Student: How can a nanobody grip a site that mixes greasy side chains with charged ones and exposed backbone? The target is RlmB, a ribosomal RNA methyltransferase.

Target: MFRYRDLSELLELLKAKSEPPFFLLLDGIEDPHNLGAILRTAEAAGVHGVVIRKARQVPVTETVIKVSTGAANFVPIARVPNIAEAIRSLKKEMIKIVGVEIDGKRLYNEADYREAVALVIGSEGKGLSRLVKEQCDEVVRLPMKGKISSLNASVAAGIVLYEVLRQRGQGSP

Starting nanobody: QVQLQESGGGLVQAGGSLRLSCAVSGITANYYLAYWYRQAPGKQRELVAIIKWAGSTEYADSAKGRFTISRDNTKNTVYLQMDNLKPEDTAVYYCNAKLLSSEYWGQGTQVTVSS

The predicted pose of the binder on its target:
Amino acid sequence: MFRYRDLSELLELLKAKSEPPFFLLLDGIEDPHNLGAILRTAEAAGVHGVVIRKARQVPVTETVIKVSTGAANFVPIARVPNIAEAIRSLKKEMIKIVGVEIDGKRLYNEADYREAVALVIGSEGKGLSRLVKEQCDEVVRLPMKGKISSLNASVAAGIVLYEVLRQRGQGSP
Amino acid sequence: QVQLQESGGGLVQAGGSLRLSCAVSGITANYYLAYWYRQAPGKQRELVAIIKWAGSTEYADSAKGRFTISRDNTKNTVYLQMDNLKPEDTAVYYCNAKLLSSEYWGQGTQVTVSS
């Protein structure tokens, strides 16, 4: 039975883990297919909690749960009115905030994800909102060699999520 | 119940070394931020060093190059290696652990550096 948590519940659940915090924040994912795929991938990568925006964000519906192959029932999910405020709360806990955006100054695999980290993925068409981007400790990009200027949001999330998993399994970037 | 117990303080001549230990119980090893603070007589408590979940470290300017924070996960113990000690390092040293919104303190151990 799916239910939303609040952010403080996500933080409390981490007390039972033996790993550095690993969060995913979604700033305006509107397509239920993308949200479901992101949740499936987040569960597989060992994400400790997912934070979604309340407004202009698709909620976790039965369709999203089905697309996620049930992963939405295993990954704790918080819904917050303001992603920027959630970021400020996580920073107080010494959690590094890494945004993913086409104009990021660093390649995604050059950032260090071994300590506590929260990844922020923006909307399919607009990316990160300005305030959210300003709150990030750093912004990374995926390298693009082709003519297409952006990736599907769930694909971009998956690449960065698995880079976190790769680094934590090897102990270095 | 979370408990932090410092040890290793004492009297040392300037230029000498001490190793402080903080034995931690009630929290899973490597799943908390660990801090060393110190408080000299008549002064406010000040941060000395931090060790994070995966072992990265940060130091106050006064400690850089002389002090090293480390953690032994097998023993669930946090250390502060203090080298080239100076009289101004004289203080009560406190171990502090943060598990997200929760914070725990030890009772402190006295370090006295004679000139």
């Amino acid at each position: 039975m799916f239910r939303y948590r609040d952010l403080s519940e996500l933080l409390e659940l981490l007390k039972a883990k033996s790993e550095p915090p690993f969060f995913l924040l979604l700033d305006g994912i509107e397509d239920p297919h993308n949200l479901g795929a992101i949740l499936r991938t987040a569960e597989a990568a060992g994400v400790h909690g997912v934070v979604i925006r309340k407004a202009r964000q698709v909620p976790v519906t039965e369709t999203v749960i089905k697309v996620s192959t049930g992963a939405a029932n295993f990954v704790p999910i918080a819904r917050v009115p303001n992603i920027a405020e959630a970021i400020r709360s996580l920073k107080k806990e010494m959690i590094k905030i890494v945004g993913v955006e086409i104009d990021g100054k660093r390649l995604y695999n050059e950032a260090d994800y071994r300590e506590a980290v929260a990844l922020v993925i923006g909307s399919e068409g607009k990316g990160l909102s300005r305030l959210v981007k300003e709150q990030c400790d750093e912004v990374v990009r995926l390298p693009m060699k082709g003519k297409i200027s952006s990736l599907n949001a769930s694909v971009a999330a998956g690449i960065v999520l698995y880079e976190v998993l790769r680094q934590r399994g090897q102990g270095s970037p | 119940q979370v408990q932090l117990q410092e040890s290793g303080g004492g009297l040392v001549q300037a230029g000498g070394s001490l190793r402080l230990s903080c034995a931690v119980s009630g929290i899973t090893a490597n799943y908390y931020l660990a801090y060393w603070y110190r408080q000299a007589p008549g002064k406010q408590r000040e941060l000395v060093a931090i060790i994070k979940w995966a072992g990265s470290t940060e130091y106050a300017d006064s400690a850089k190059g002389r002090f090293t924070i480390s953690r032994d996960n097998t023993k669930n113990t946090v250390y502060l290696q203090m080298d080239n000690l100076k009289p101004e390092d004289t203080a009560v040293y406190y171990c502090n652990a943060k598990l997200l919104s929760s914070e725990y303190w030890g009772q402190g151990t006295q370090v006295t550096v004679s000139s």

Tutor: It must cover the greasy parts while giving buried polar groups partners. Initially, its CDR1 loop meets target residues 14–19, CDR2 reaches target Met94 and Glu115, and CDR3 lies against target Leu11, Leu14 and Glu93. Numbering is sequential along each chain. All structures and outcomes here come from prediction, not experiment.

Student: Would Lys98Arg with Ser101Gly give the binder a firmer hold?

Tutor: Yes, a firmer predicted hold, making this the working design. In CDR3, Lys98 has no steady contact, whereas arginine forms a salt bridge with target Glu93 and a hydrogen bond to target Lys92's backbone. Gly101 keeps serine's backbone bond to Glu93. Arginine's reach may help, though neither substitution is isolated.

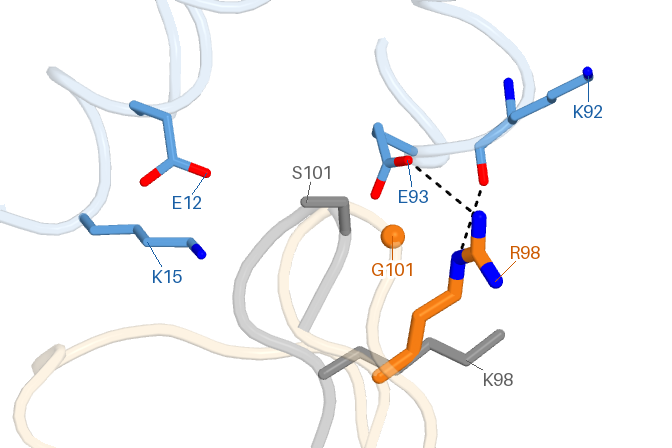
Lys98Arg and Ser101Gly near target Lys92 and Glu93, with old side chains gray, new ones orange and target residues blue. Each close-up shows one of several predicted models, with close polar atoms joined by dashes; some don't hold up in repeat predictions, and the text doesn't count them.

Student: Claim: adding Ala29Gln and Leu33Pro makes a better binder. Agree?

Tutor: Agree, it is predicted to bind better, and both carry forward. In CDR1, glutamine keeps alanine's contact with target Lys15 and adds a bond to its backbone. Proline, like leucine, touches target Met94 and may stiffen the loop. The gain comes despite losing Arg98's salt bridge.

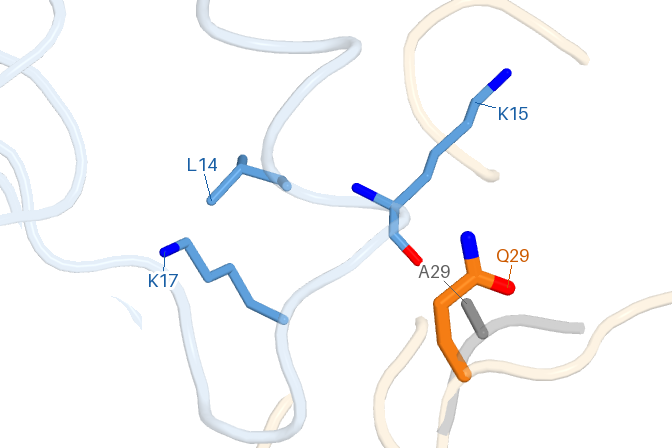
Ala29Gln beside target Leu14, Lys15 and Lys17.

Student: Do Tyr31Phe and Leu100Glu weaken or strengthen binding?

Tutor: They greatly weaken predicted binding, leaving no reliable pose. In the working design, Tyr31 rests on target residues 18–20, and Leu100 on target Leu11, Leu14 and Lys15. A carboxylate plausibly suits those leucines poorly, though tyrosine's hydroxyl is lost too.

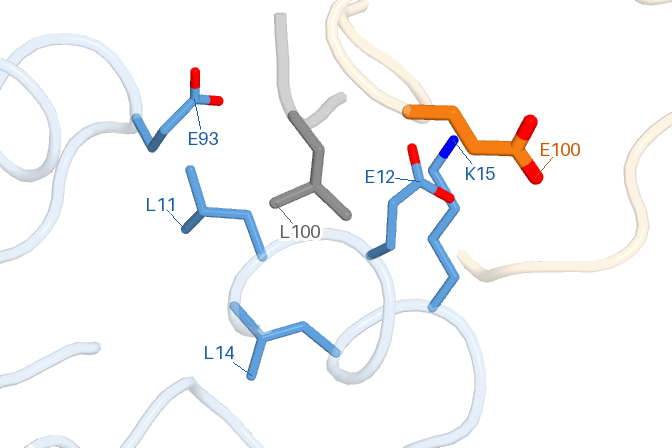
Leu100Glu laid onto the earlier pose, near target Leu11, Leu14 and Glu93.

Student: Do Thr28Ser and Gln29Ser reduce the hold?

Tutor: No, the predicted hold is about the same, so the working design stays. Ser28, unlike threonine, bonds to target Lys15's backbone, while position 29 trades that partner for target Lys17's backbone. These CDR1 bonds seem interchangeable.

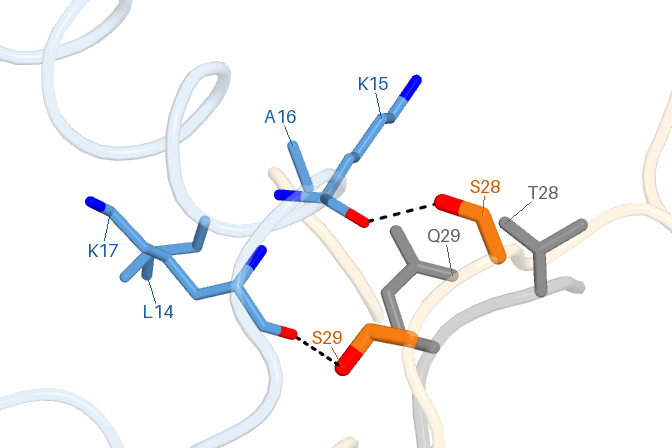
Thr28Ser and Gln29Ser beside target Lys15 and Lys17.

Student: What do Trp53Ile and Ala54Asn do to the complex?

Tutor: They weaken it severely in the prediction, with no dependable arrangement emerging. CDR2's Trp53 lies against target Pro21, Met94 and Ala116 and bonds to Glu93's backbone; Ala54 touches target Pro20 and Glu115. Isoleucine lacks the broad ring and its hydrogen-bond donor, and asparagine may crowd its neighbors.

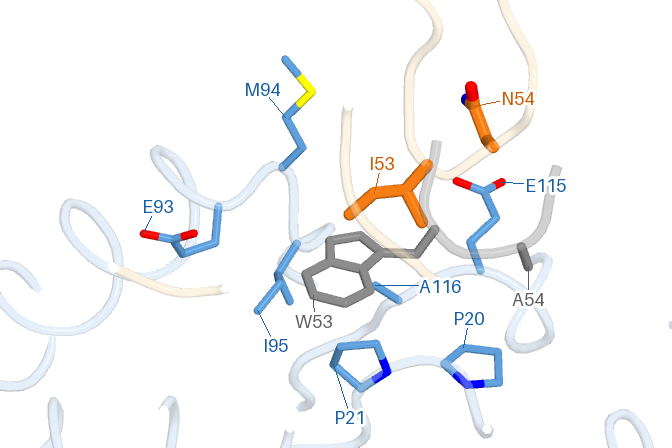
Trp53Ile and Ala54Asn among target Pro20, Pro21, Met94 and Glu115.

Student: Should Trp53Lys with Leu100Trp be considered a gain?

Tutor: No, it loses much predicted binding and cannot be placed confidently. Lysine puts charge where the ring meets nonpolar groups, and tryptophan may be too bulky beside the target's leucines. Either could be responsible.

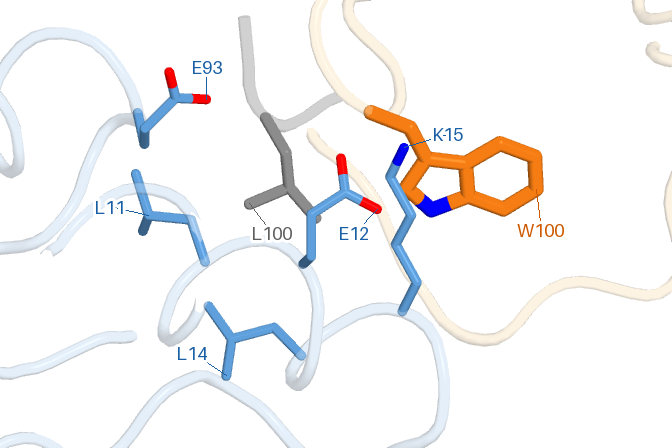
Leu100Trp overlaid on the earlier pose, beside target Leu11, Leu14 and Lys15.

Student: Would Lys52Met with Arg98Tyr hold more firmly?

Tutor: No, less firmly by prediction. Met52 touches target Met94 as lysine does, and Tyr98 leans on target Lys92 and Glu93, which arginine only grazes. However, binder Tyr31 and Leu99 lose contacts. Removing two positive charges near target glutamates may also cost something.

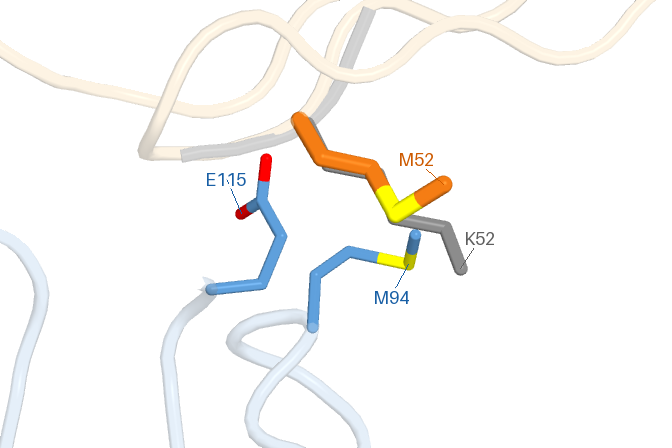
Lys52Met near target Met94 and Glu115.

Student: Claim: Tyr35Met with Leu100Ile beats the working design. Agree?

Tutor: Agree, modelled binding improves, and both are kept. CDR1's Met35 settles against target Met94, which tyrosine scarcely reaches. Ile100 retains leucine's contacts with target Leu11, Leu14 and Lys15, and touches Glu93 without the former backbone bond. Better nonpolar fit is a plausible reason.

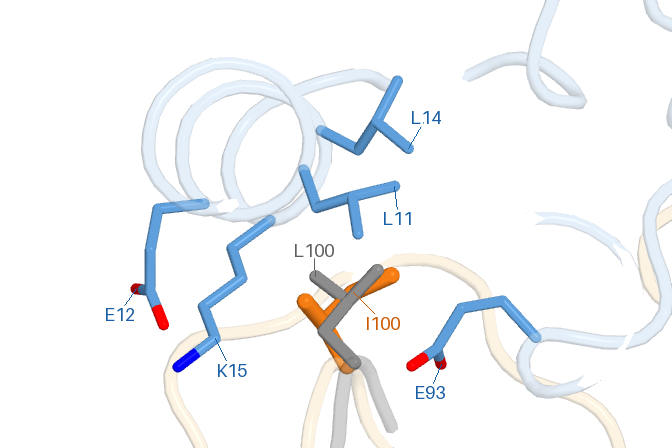
Leu100Ile against target Leu11, Leu14, Lys15 and Glu93.

Student: Do Arg98Leu and Gly101His weaken or strengthen binding?

Tutor: Neither; predicted binding is steady, and the pair is set aside. Leu98 contacts target Glu93 and Met94, replacing arginine's glancing touches. His101 keeps the backbone bond to Glu93 and adds bonds to target Ser8 and Glu12. Extra contacts need not bring a gain.

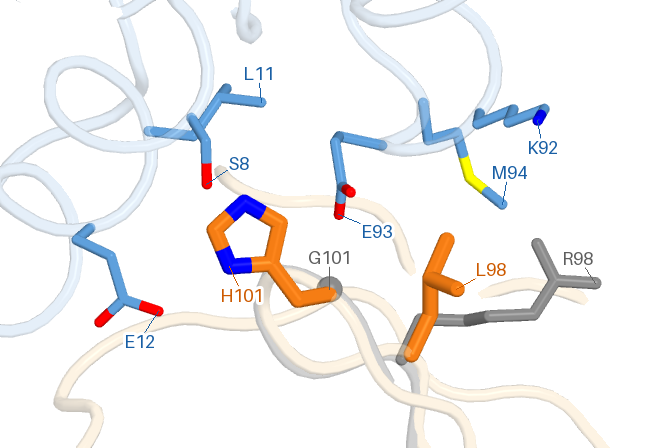
Arg98Leu and Gly101His near target Ser8, Glu12, Glu93 and Met94.

Student: Do Tyr31Ser and Ile100Val reduce the hold?

Tutor: No, the computed hold is essentially unaffected, and the working design stands. Serine gives up tyrosine's contact and backbone bond with target Ser18. Valine keeps target Leu11 and Lys15 but loses Leu14 and Glu93. A smaller nonpolar side chain apparently suffices there.

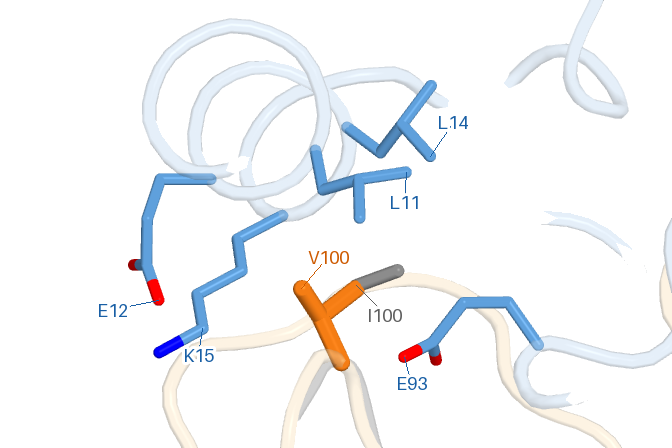
Ile100Val near target Leu11, Leu14 and Lys15.

Student: What do Lys52His and Ser56Gly do to the complex's strength?

Tutor: Nothing notable is predicted, so neither is adopted. Histidine takes over lysine's contact with target Glu115. Gly56 loses serine's side-chain interactions with Glu115 but retains the backbone bond, which may matter more.

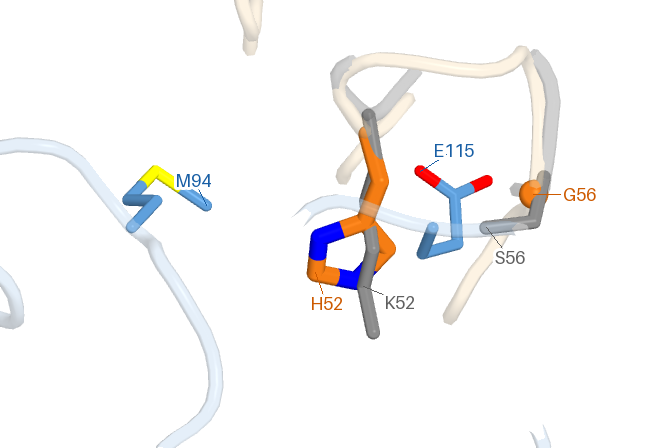
Lys52His and Ser56Gly beside target Met94 and Glu115.

Student: Is Tyr31His with Gly55Pro a gain?

Tutor: No, it loses predicted binding. Histidine preserves tyrosine's bond to target Ser18 and also touches Glu19. In CDR2, Pro55 loses glycine's backbone bond to target Glu115, and binder Ser56 loses some contact there. Proline has no backbone NH to donate, making it the likelier cause.

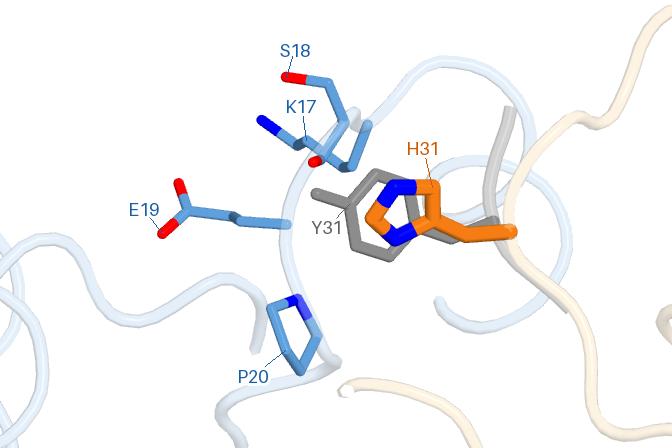
Tyr31His beside target Ser18 and Glu19.

Student: Would Tyr31Gly with Gly101Ala hold more firmly?

Tutor: No, about as firmly in the model, so the working design remains. Gly31 drops the contact with target Ser18, again suggesting that tyrosine is dispensable. Ala101 keeps the bond to target Glu93, which uses only the binder's backbone.

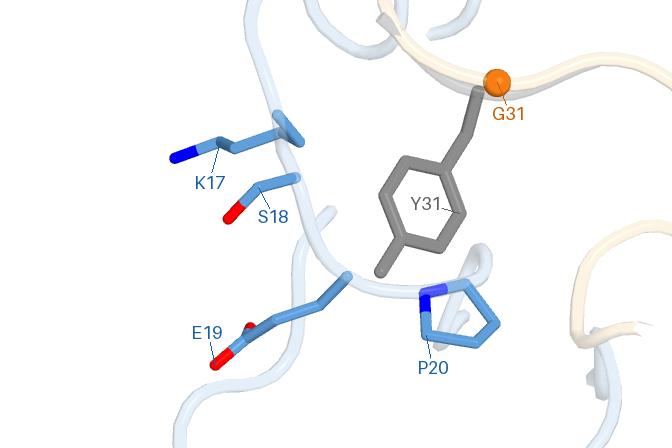
Tyr31Gly near target Ser18 and Glu19.

Student: Claim: Tyr31Asn with Ile100Leu is a better binder. Agree?

Tutor: Disagree; it is predicted to bind worse. Asn31 keeps the bond to target Ser18 without tyrosine's packing. Leu100 matches isoleucine's partners and regains the backbone bond to target Glu93. Binder Lys52 and Ala54 lose contacts while others gain some, so the contacts offer no clear explanation.

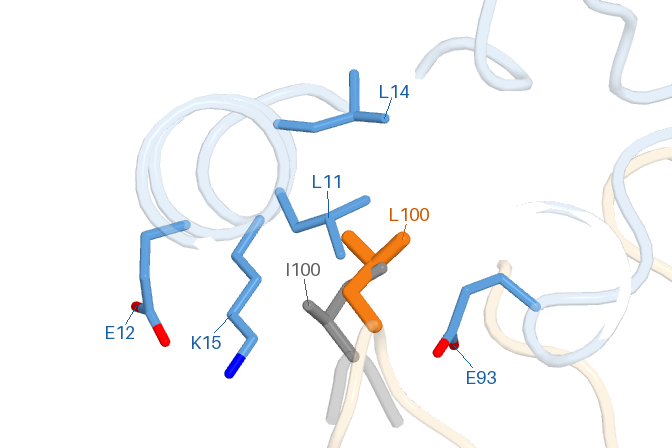
Ile100Leu against target Leu11, Leu14, Lys15 and Glu93.

Student: Do Pro33Val and Lys52Asp weaken or strengthen binding?

Tutor: They sharply weaken predicted binding, and no trustworthy pose results. In the working design, Pro33 touches target Met94, and Lys52 touches target Glu115. Aspartate may repel that glutamate, though valine could also reshape CDR1.

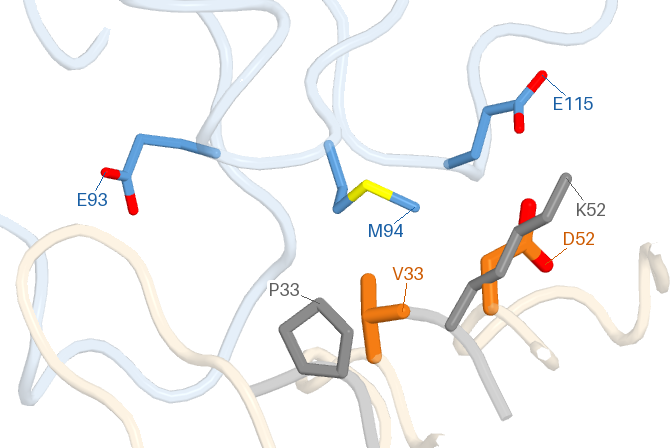
Pro33Val and Lys52Asp near target Glu93, Met94 and Glu115.

Student: Which design comes out best?

Tutor: The one from round eight, carrying Ala29Gln, Leu33Pro, Tyr35Met, Lys98Arg, Leu100Ile and Ser101Gly. Its predicted binding is far better than at the start, with a confidently modelled interface.

Final nanobody: QVQLQESGGGLVQAGGSLRLSCAVSGITQNYYPAMWYRQAPGKQRELVAIIKWAGSTEYADSAKGRFTISRDNTKNTVYLQMDNLKPEDTAVYYCNARLIGSEYWGQGTQVTVSS

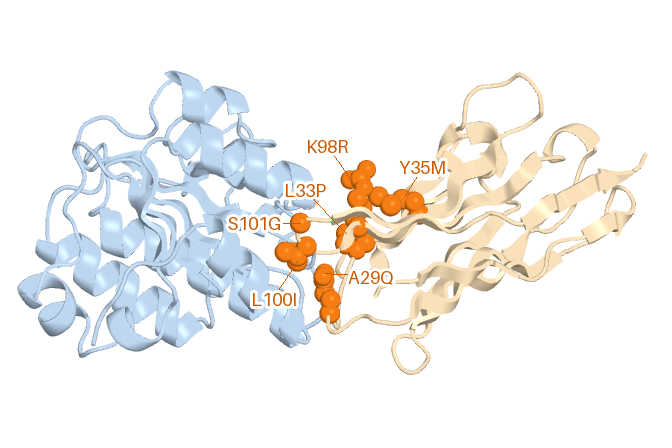
The final complex, with the target pale blue, the binder pale orange and side chains that differ from the start as orange spheres.

Student: So what does this target want from a binder?

Tutor: The predictions favor nonpolar cover for target Met94 from binder Trp53, Pro33 and Met35, and a compact greasy residue at 100, such as isoleucine or valine, against the helix bearing target Leu11. They favor backbone hydrogen bonds from binder positions 53–56 to target Glu115, and from 101 to target Glu93. Binder positions 29, 31 and 101 accept several side chains.

Because substitutions come in pairs, the cautions are inferences: avoid replacing Trp53, putting an acid at 52 or 100, placing a bulky ring at 100, or introducing proline at 55.